Client: The target is a pyrin domain-containing protein from Cyprinoidei fish, possibly just one domain of it, and the binder is a nanobody. Where do they meet?

Target sequence: MGIFSLILLVNSLKELLEAELKEFQWHLQKDHECISKSDMEKQNRVKTVDKIMACFRPEEAVKITVDILRKMNQNNLAEQLENKHKKGNV

Starting nanobody: EVQLVESGGRLVRTGGSLRLSCAASGFTDSIYVIGWFRQAPGKEREVVAAIYASDGSTWHADFVKGRFTISRDNAKNTVYLQMNSLKPEDTAVYYCAAIAVVLIGGDPEFKNYWGQGTQVTVSS

Consultant: Numbering sequentially along each chain, with no antibody scheme, the site includes the target's hydrophobic Ile3, Phe4, Leu6, Ile7 and Val10, followed by Lys14. A second, mostly helical stretch contributes Asn44, Arg45, Val46, Val49 and Asp50, and the terminal Val90 meets the nanobody's framework. All structures and binding effects here are predicted by computation, not measured in a laboratory. Each round alters the best design so far, the parent sequence.

Client: The first round changes the binder's Trp59 to Met. In CDR2, the tryptophan rests against the target's Ile3 and Phe4. What happens?

Consultant: The variant is a poorer predicted binder, so Trp59 stays. No reliable placement on the target emerges. A flexible methionine may be unable to cover this hydrophobic patch as a broad ring does.

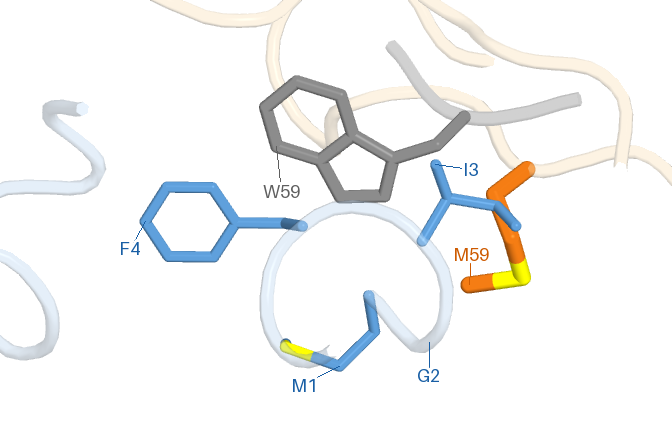
Trp59 to Met near target Met1, Gly2, Ile3 and Phe4, with the old side chain gray, the new one orange and target residues blue. Throughout, dashed lines are the polar contacts of just the one model drawn; only those that persist from model to model count as bonds in the text.

Client: What about Tyr32 to Arg in CDR1? The tyrosine contacts the target's Leu6 and hydrogen-bonds to its Asp50.

Consultant: The predicted effect is positive, and Arg32 joins the parent sequence. It forms a salt bridge with Asp50, while the Leu6 contact goes, as does one between binder Phe110 and target Arg45. Pairing opposite charges probably outweighs those losses.

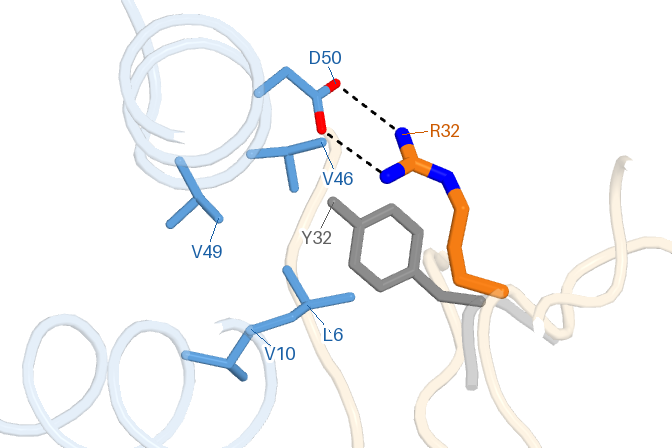
Tyr32 to Arg, with target Leu6, Val10, Val46, Val49 and Asp50.

Client: Next come Tyr52 to Lys in CDR2 and Pro108 to Phe in CDR3, together. Tyr52 lies against target Ile3 and Leu6, and Pro108 against target Asn44 and Val46.

Consultant: This is expected to be a weaker binder, and the pair is dropped. Lys52 keeps only Ile3, Phe108 just grazes Asn44 and Val46, and the binder's framework Val47 loses target Val90. Looser packing may be responsible, but neither change can be singled out.

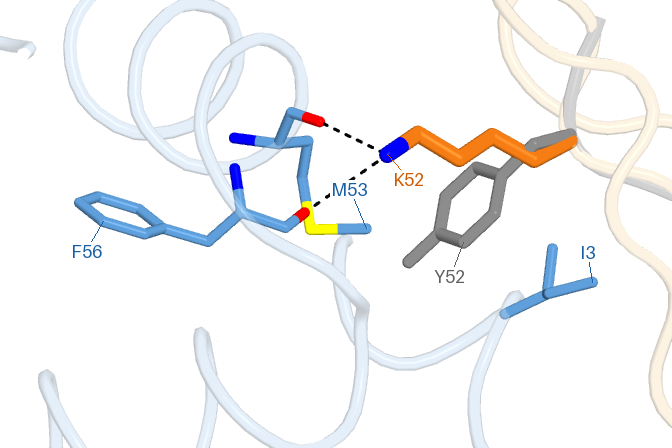
Tyr52 to Lys, with the old binder laid onto the new pose, beside target Ile3, Met53 and Phe56.

Client: And Pro108 to Asp alone, replacing the same proline by target Asn44 and Val46?

Consultant: Predicted binding is about the same, so the parent sequence stands. Asp108 keeps the Val46 contact and makes a backbone hydrogen bond to Asn44. Its binder neighbor Asp107 also gains packing and a hydrogen bond with Asn44. Such polar contacts may only repay the cost of displacing water.

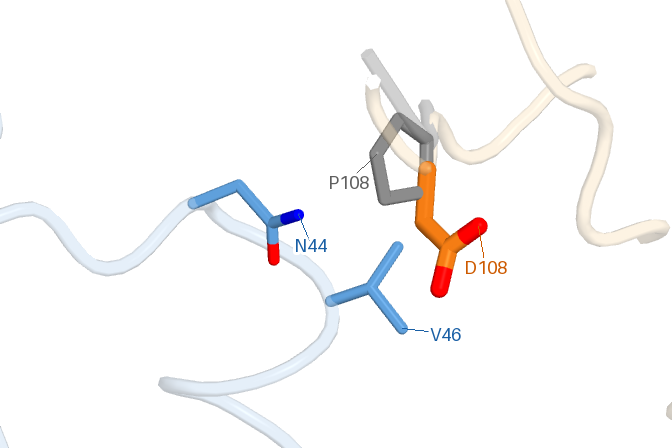
Pro108 to Asp, with target Asn44 and Val46.

Client: Back in CDR1, Val33 is only just within reach of the target's Ile3 and Leu6. What does Val33 to Ile do?

Consultant: It gives a better predicted binder and is carried forward. Ile33 settles against target Ile3, Leu6 and Ile7. In this parent sequence, the extra carbon plausibly closes a small gap against the helix's hydrophobic face.

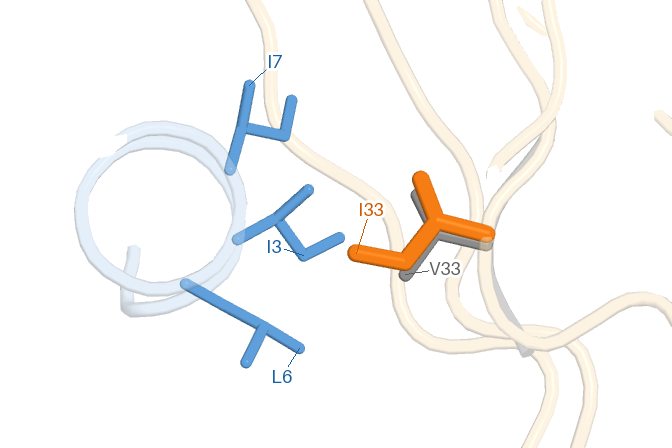
Val33 to Ile, with target Ile3, Leu6 and Ile7.

Client: The next round pairs Trp59 to Val with Val101 to Trp. Trp59 now covers target Met1, Ile3 and Phe4, and Val101 in CDR3 touches target Val46.

Consultant: The predicted effect is strongly negative, and neither change is kept. The complex cannot be modelled with confidence. Valine may be too small at 59, or tryptophan too bulky at 101, but this round cannot separate the two.

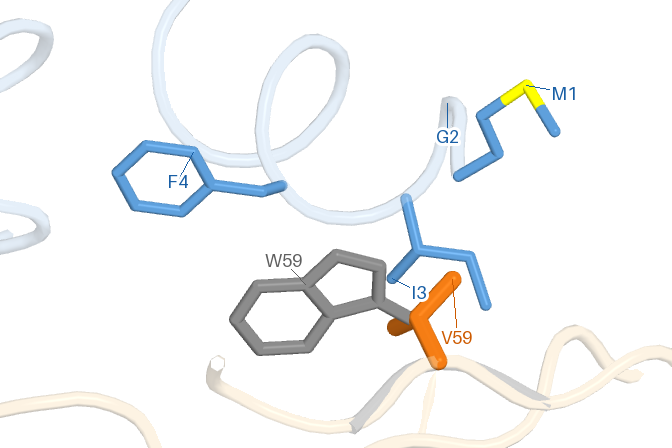
Trp59 to Val, with the variant laid onto the earlier design's pose, beside target Met1, Gly2, Ile3 and Phe4.

Client: How about Ile33 to Val with Ile99 to Leu? Ile33 meets target Ile3, Leu6 and Ile7, while Ile99 in CDR3 meets Ile7 and Val10.

Consultant: That variant is expected to be a much weaker binder, so both isoleucines stay. Val33 retains only Ile3, and Leu99 only Val10. Binder Pro108 also loses target Asn44, and binder Glu109 loses its salt bridge to target Arg45, though it escapes the like charge of target Glu18. Uncovering Ile7 may contribute, with each change's share unknown.

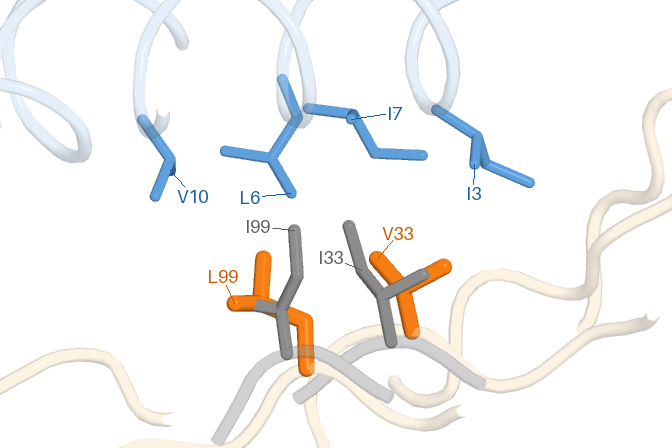
Ile33 to Val and Ile99 to Leu, with target Ile3, Leu6, Ile7 and Val10.

Client: In CDR3, Asn112 currently hydrogen-bonds to the target's Asn11. What follows from Asn112 to Arg?

Consultant: It is a far poorer predicted binder and is set aside. There is no trustworthy pose to inspect. Arginine might be too long for that hydrogen bond, or be repelled by the target's nearby Lys14.

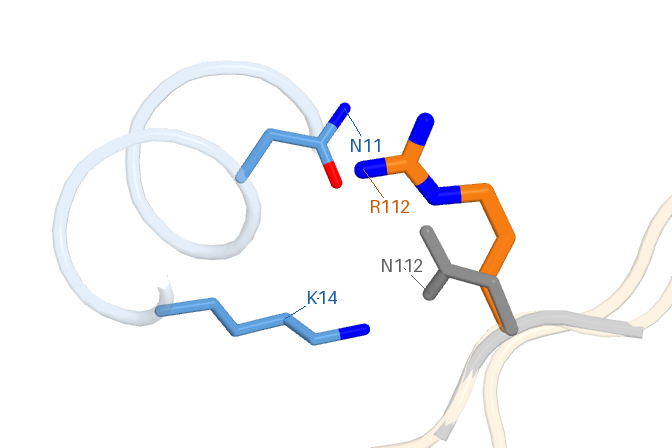
Asn112 to Arg, with the variant laid onto the earlier design's pose, beside target Asn11 and Lys14.

Client: And Phe110 to His, also in CDR3? The phenylalanine sits among target Val10, Lys14, Val46 and Val49.

Consultant: The predicted effect is large and negative, so Phe110 remains. The variant's position on the target is uncertain. Phenylalanine spans both helical stretches, and the smaller, more polar histidine probably suits that valine-rich surface badly.

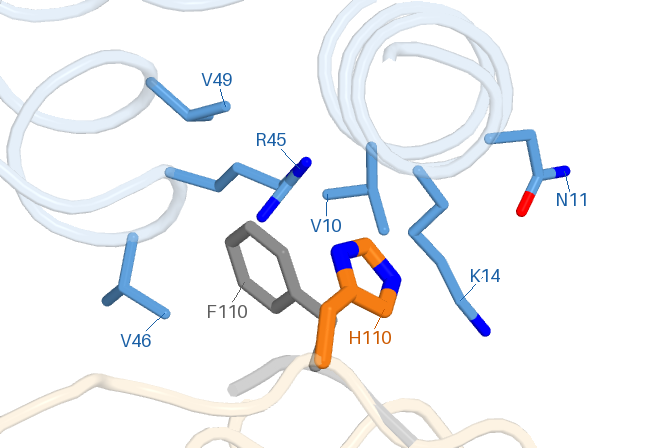
Phe110 to His, with the variant laid onto the earlier design's pose, among target Val10, Asn11, Lys14, Arg45, Val46 and Val49.

Client: Now Tyr52 to Lys comes with Pro108 to Asp. The tyrosine touches target Ile3 and Leu6, and the proline target Asn44 and Val46.

Consultant: This is expected to be a stronger binder, and both changes enter the parent sequence. Lys52 contacts Ile3 and Asp108 contacts Val46. Binder Asp107 again leans on Asn44 and hydrogen-bonds to it, while binder Glu109 loses its salt bridge to target Arg45. These contacts don't readily explain the gain, since Asp108 alone brings similar ones without benefit. The changes may depend on each other, or on Ile33, which is absent from their earlier rounds.

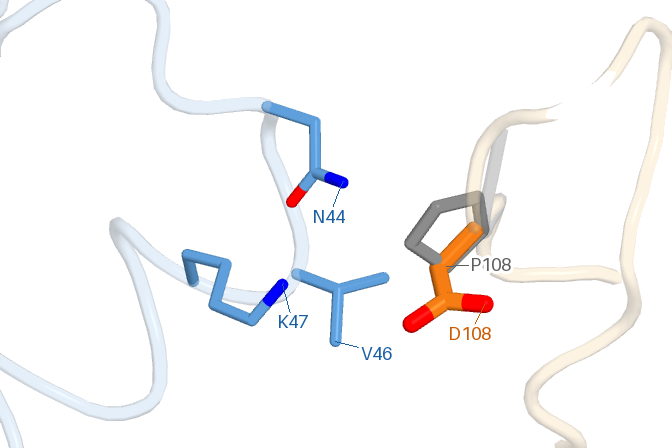
Pro108 to Asp, with target Asn44, Val46 and Lys47.

Client: What about Arg32 to Asp, where the arginine has its salt bridge with target Asp50?

Consultant: The result is a much poorer predicted binder, and Arg32 is retained. Asp32 has no salt bridge and merely brushes target Leu6. A short, negative side chain is likely unwelcome near Asp50, which fits the predicted order here: arginine, then neutral tyrosine, then aspartate.

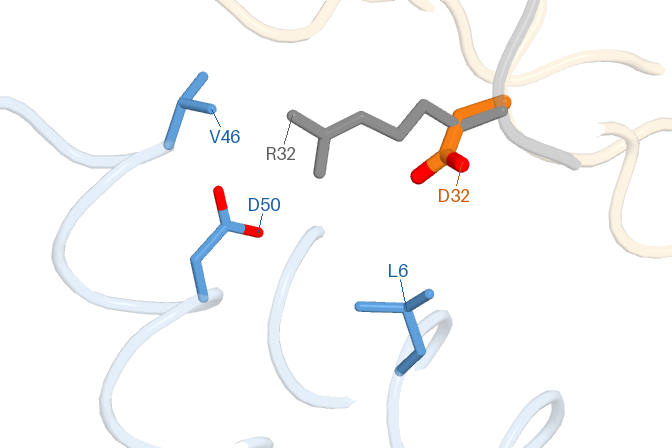
Arg32 to Asp, with target Leu6, Val46 and Asp50.

Client: And Ile33 to Val by itself? The isoleucine still lies against target Ile3, Leu6 and Ile7.

Consultant: The predicted effect is roughly neutral, and Ile33 stays. Valine makes only glancing contact with those residues, so the fuller packing seems dispensable in this parent sequence. That points toward Leu99 in the earlier paired loss, although the surrounding sequence differs.

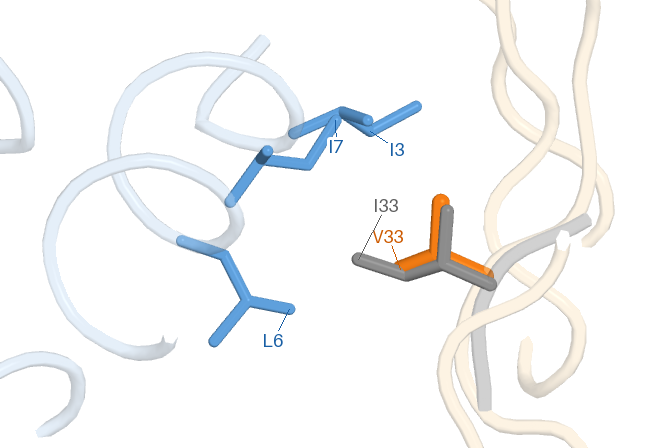
Ile33 to Val, with target Ile3, Leu6 and Ile7.

Client: Lys111 in CDR3 has marginal contact with the target's Lys14. How does Lys111 to Val fare?

Consultant: Expected binding is essentially unchanged, and the change is not adopted. Valine scarcely reaches Lys14 either, though binder Phe110 gains a backbone hydrogen bond to it. The side chain at 111 is probably too peripheral to matter much.

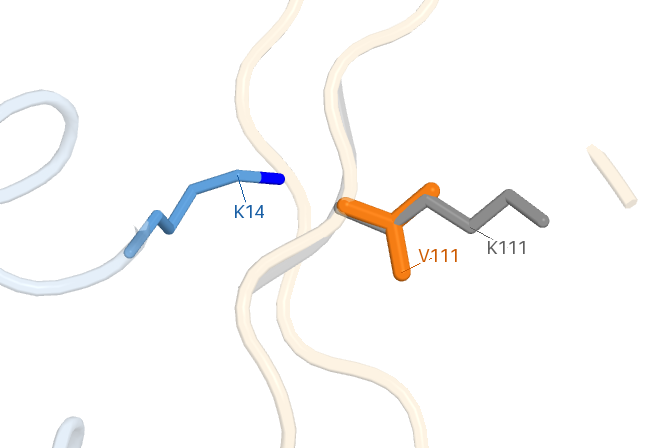
Lys111 to Val, with target Lys14.

Client: What does Ile99 to Val do, given that the isoleucine rests on target Ile7 and Val10?

Consultant: The variant is expected to be a far weaker binder, so Ile99 is kept. Val99 loses Ile7 and hardly meets Val10, and binder Phe110 no longer rests against target Lys14. Leucine also misses Ile7 in its paired round, suggesting that both the length and the branching of isoleucine matter.

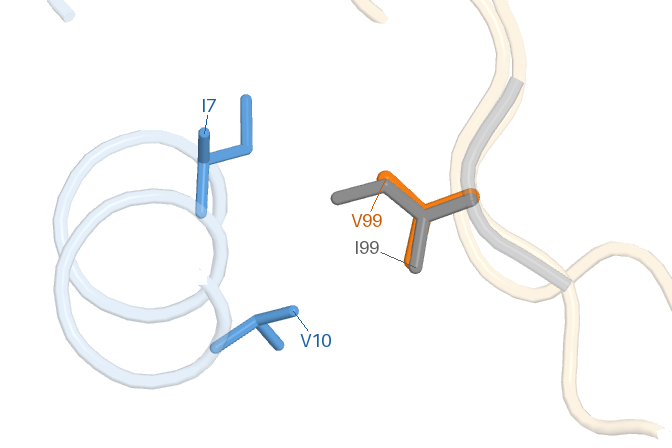
Ile99 to Val, with target Ile7 and Val10.

Client: Phe110 to His comes up in this parent sequence too, where the ring contacts target Val10, Lys14, Arg45, Val46 and Val49.

Consultant: The predicted effect is again strongly negative, and the change is discarded. No dependable pose emerges. The apparent preference for a nonpolar ring holds in both backgrounds.

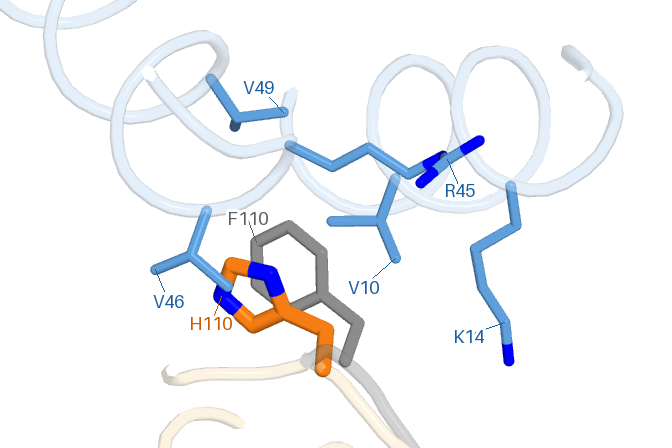
Phe110 to His, with the variant laid onto the earlier design's pose, among target Val10, Lys14, Arg45, Val46 and Val49.

Client: And Asp107 to Pro in CDR3? The aspartate touches target Asn44 and hydrogen-bonds to it.

Consultant: That is a poorer predicted binder, so Asp107 stays. Proline only skims Asn44, and its side chain cannot hydrogen-bond. The lost bond may matter, but gaining it earlier brings no clear benefit, so proline's restriction of the loop is another possible cause.

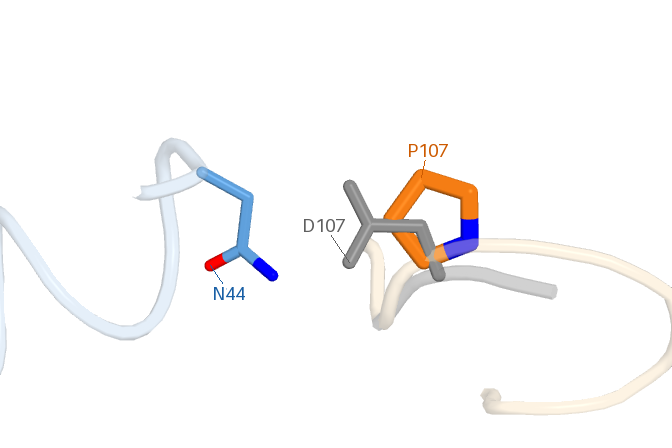
Asp107 to Pro, with target Asn44.

Client: Which design comes out best overall?

Consultant: The one carrying Tyr32 to Arg, Val33 to Ile, Tyr52 to Lys and Pro108 to Asp. It is a far better predicted binder than the starting nanobody, and its interface is modelled with moderate confidence.

Final sequence: EVQLVESGGRLVRTGGSLRLSCAASGFTDSIRIIGWFRQAPGKEREVVAAIKASDGSTWHADFVKGRFTISRDNAKNTVYLQMNSLKPEDTAVYYCAAIAVVLIGGDDEFKNYWGQGTQVTVSS

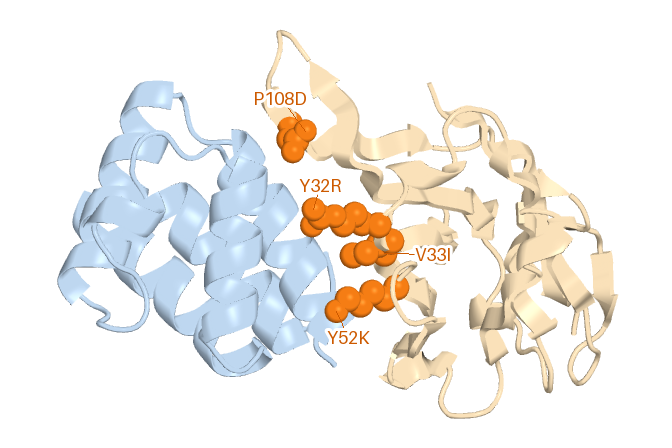
The whole final complex, with the target pale blue, the binder pale orange and side chains that differ from the start as orange spheres.

Client: So what does this target want from a binder?

Consultant: The predictions favor closely fitted hydrophobic side chains, supported by a complementary charge. On the binder, that means a broad aromatic Trp59 over target Ile3 and Phe4, Ile99 against target Ile7 and Val10, and a nonpolar Phe110 between target Val10, Val46 and Val49. A positive Arg32 suits the target's Asp50, and the small polar Asp107 and Asn112 are preferred to the replacements tried. Ile33 helps in one background but not clearly in another, Lys52 and Asp108 are favored as a pair, and position 111 tolerates valine.

The predictions argue against a negative charge at 32, a smaller side chain at 59 or 99, histidine at 110, proline at 107 and arginine at 112. Large aromatics at 101 and 108 are doubtful too, although each appears only alongside another change.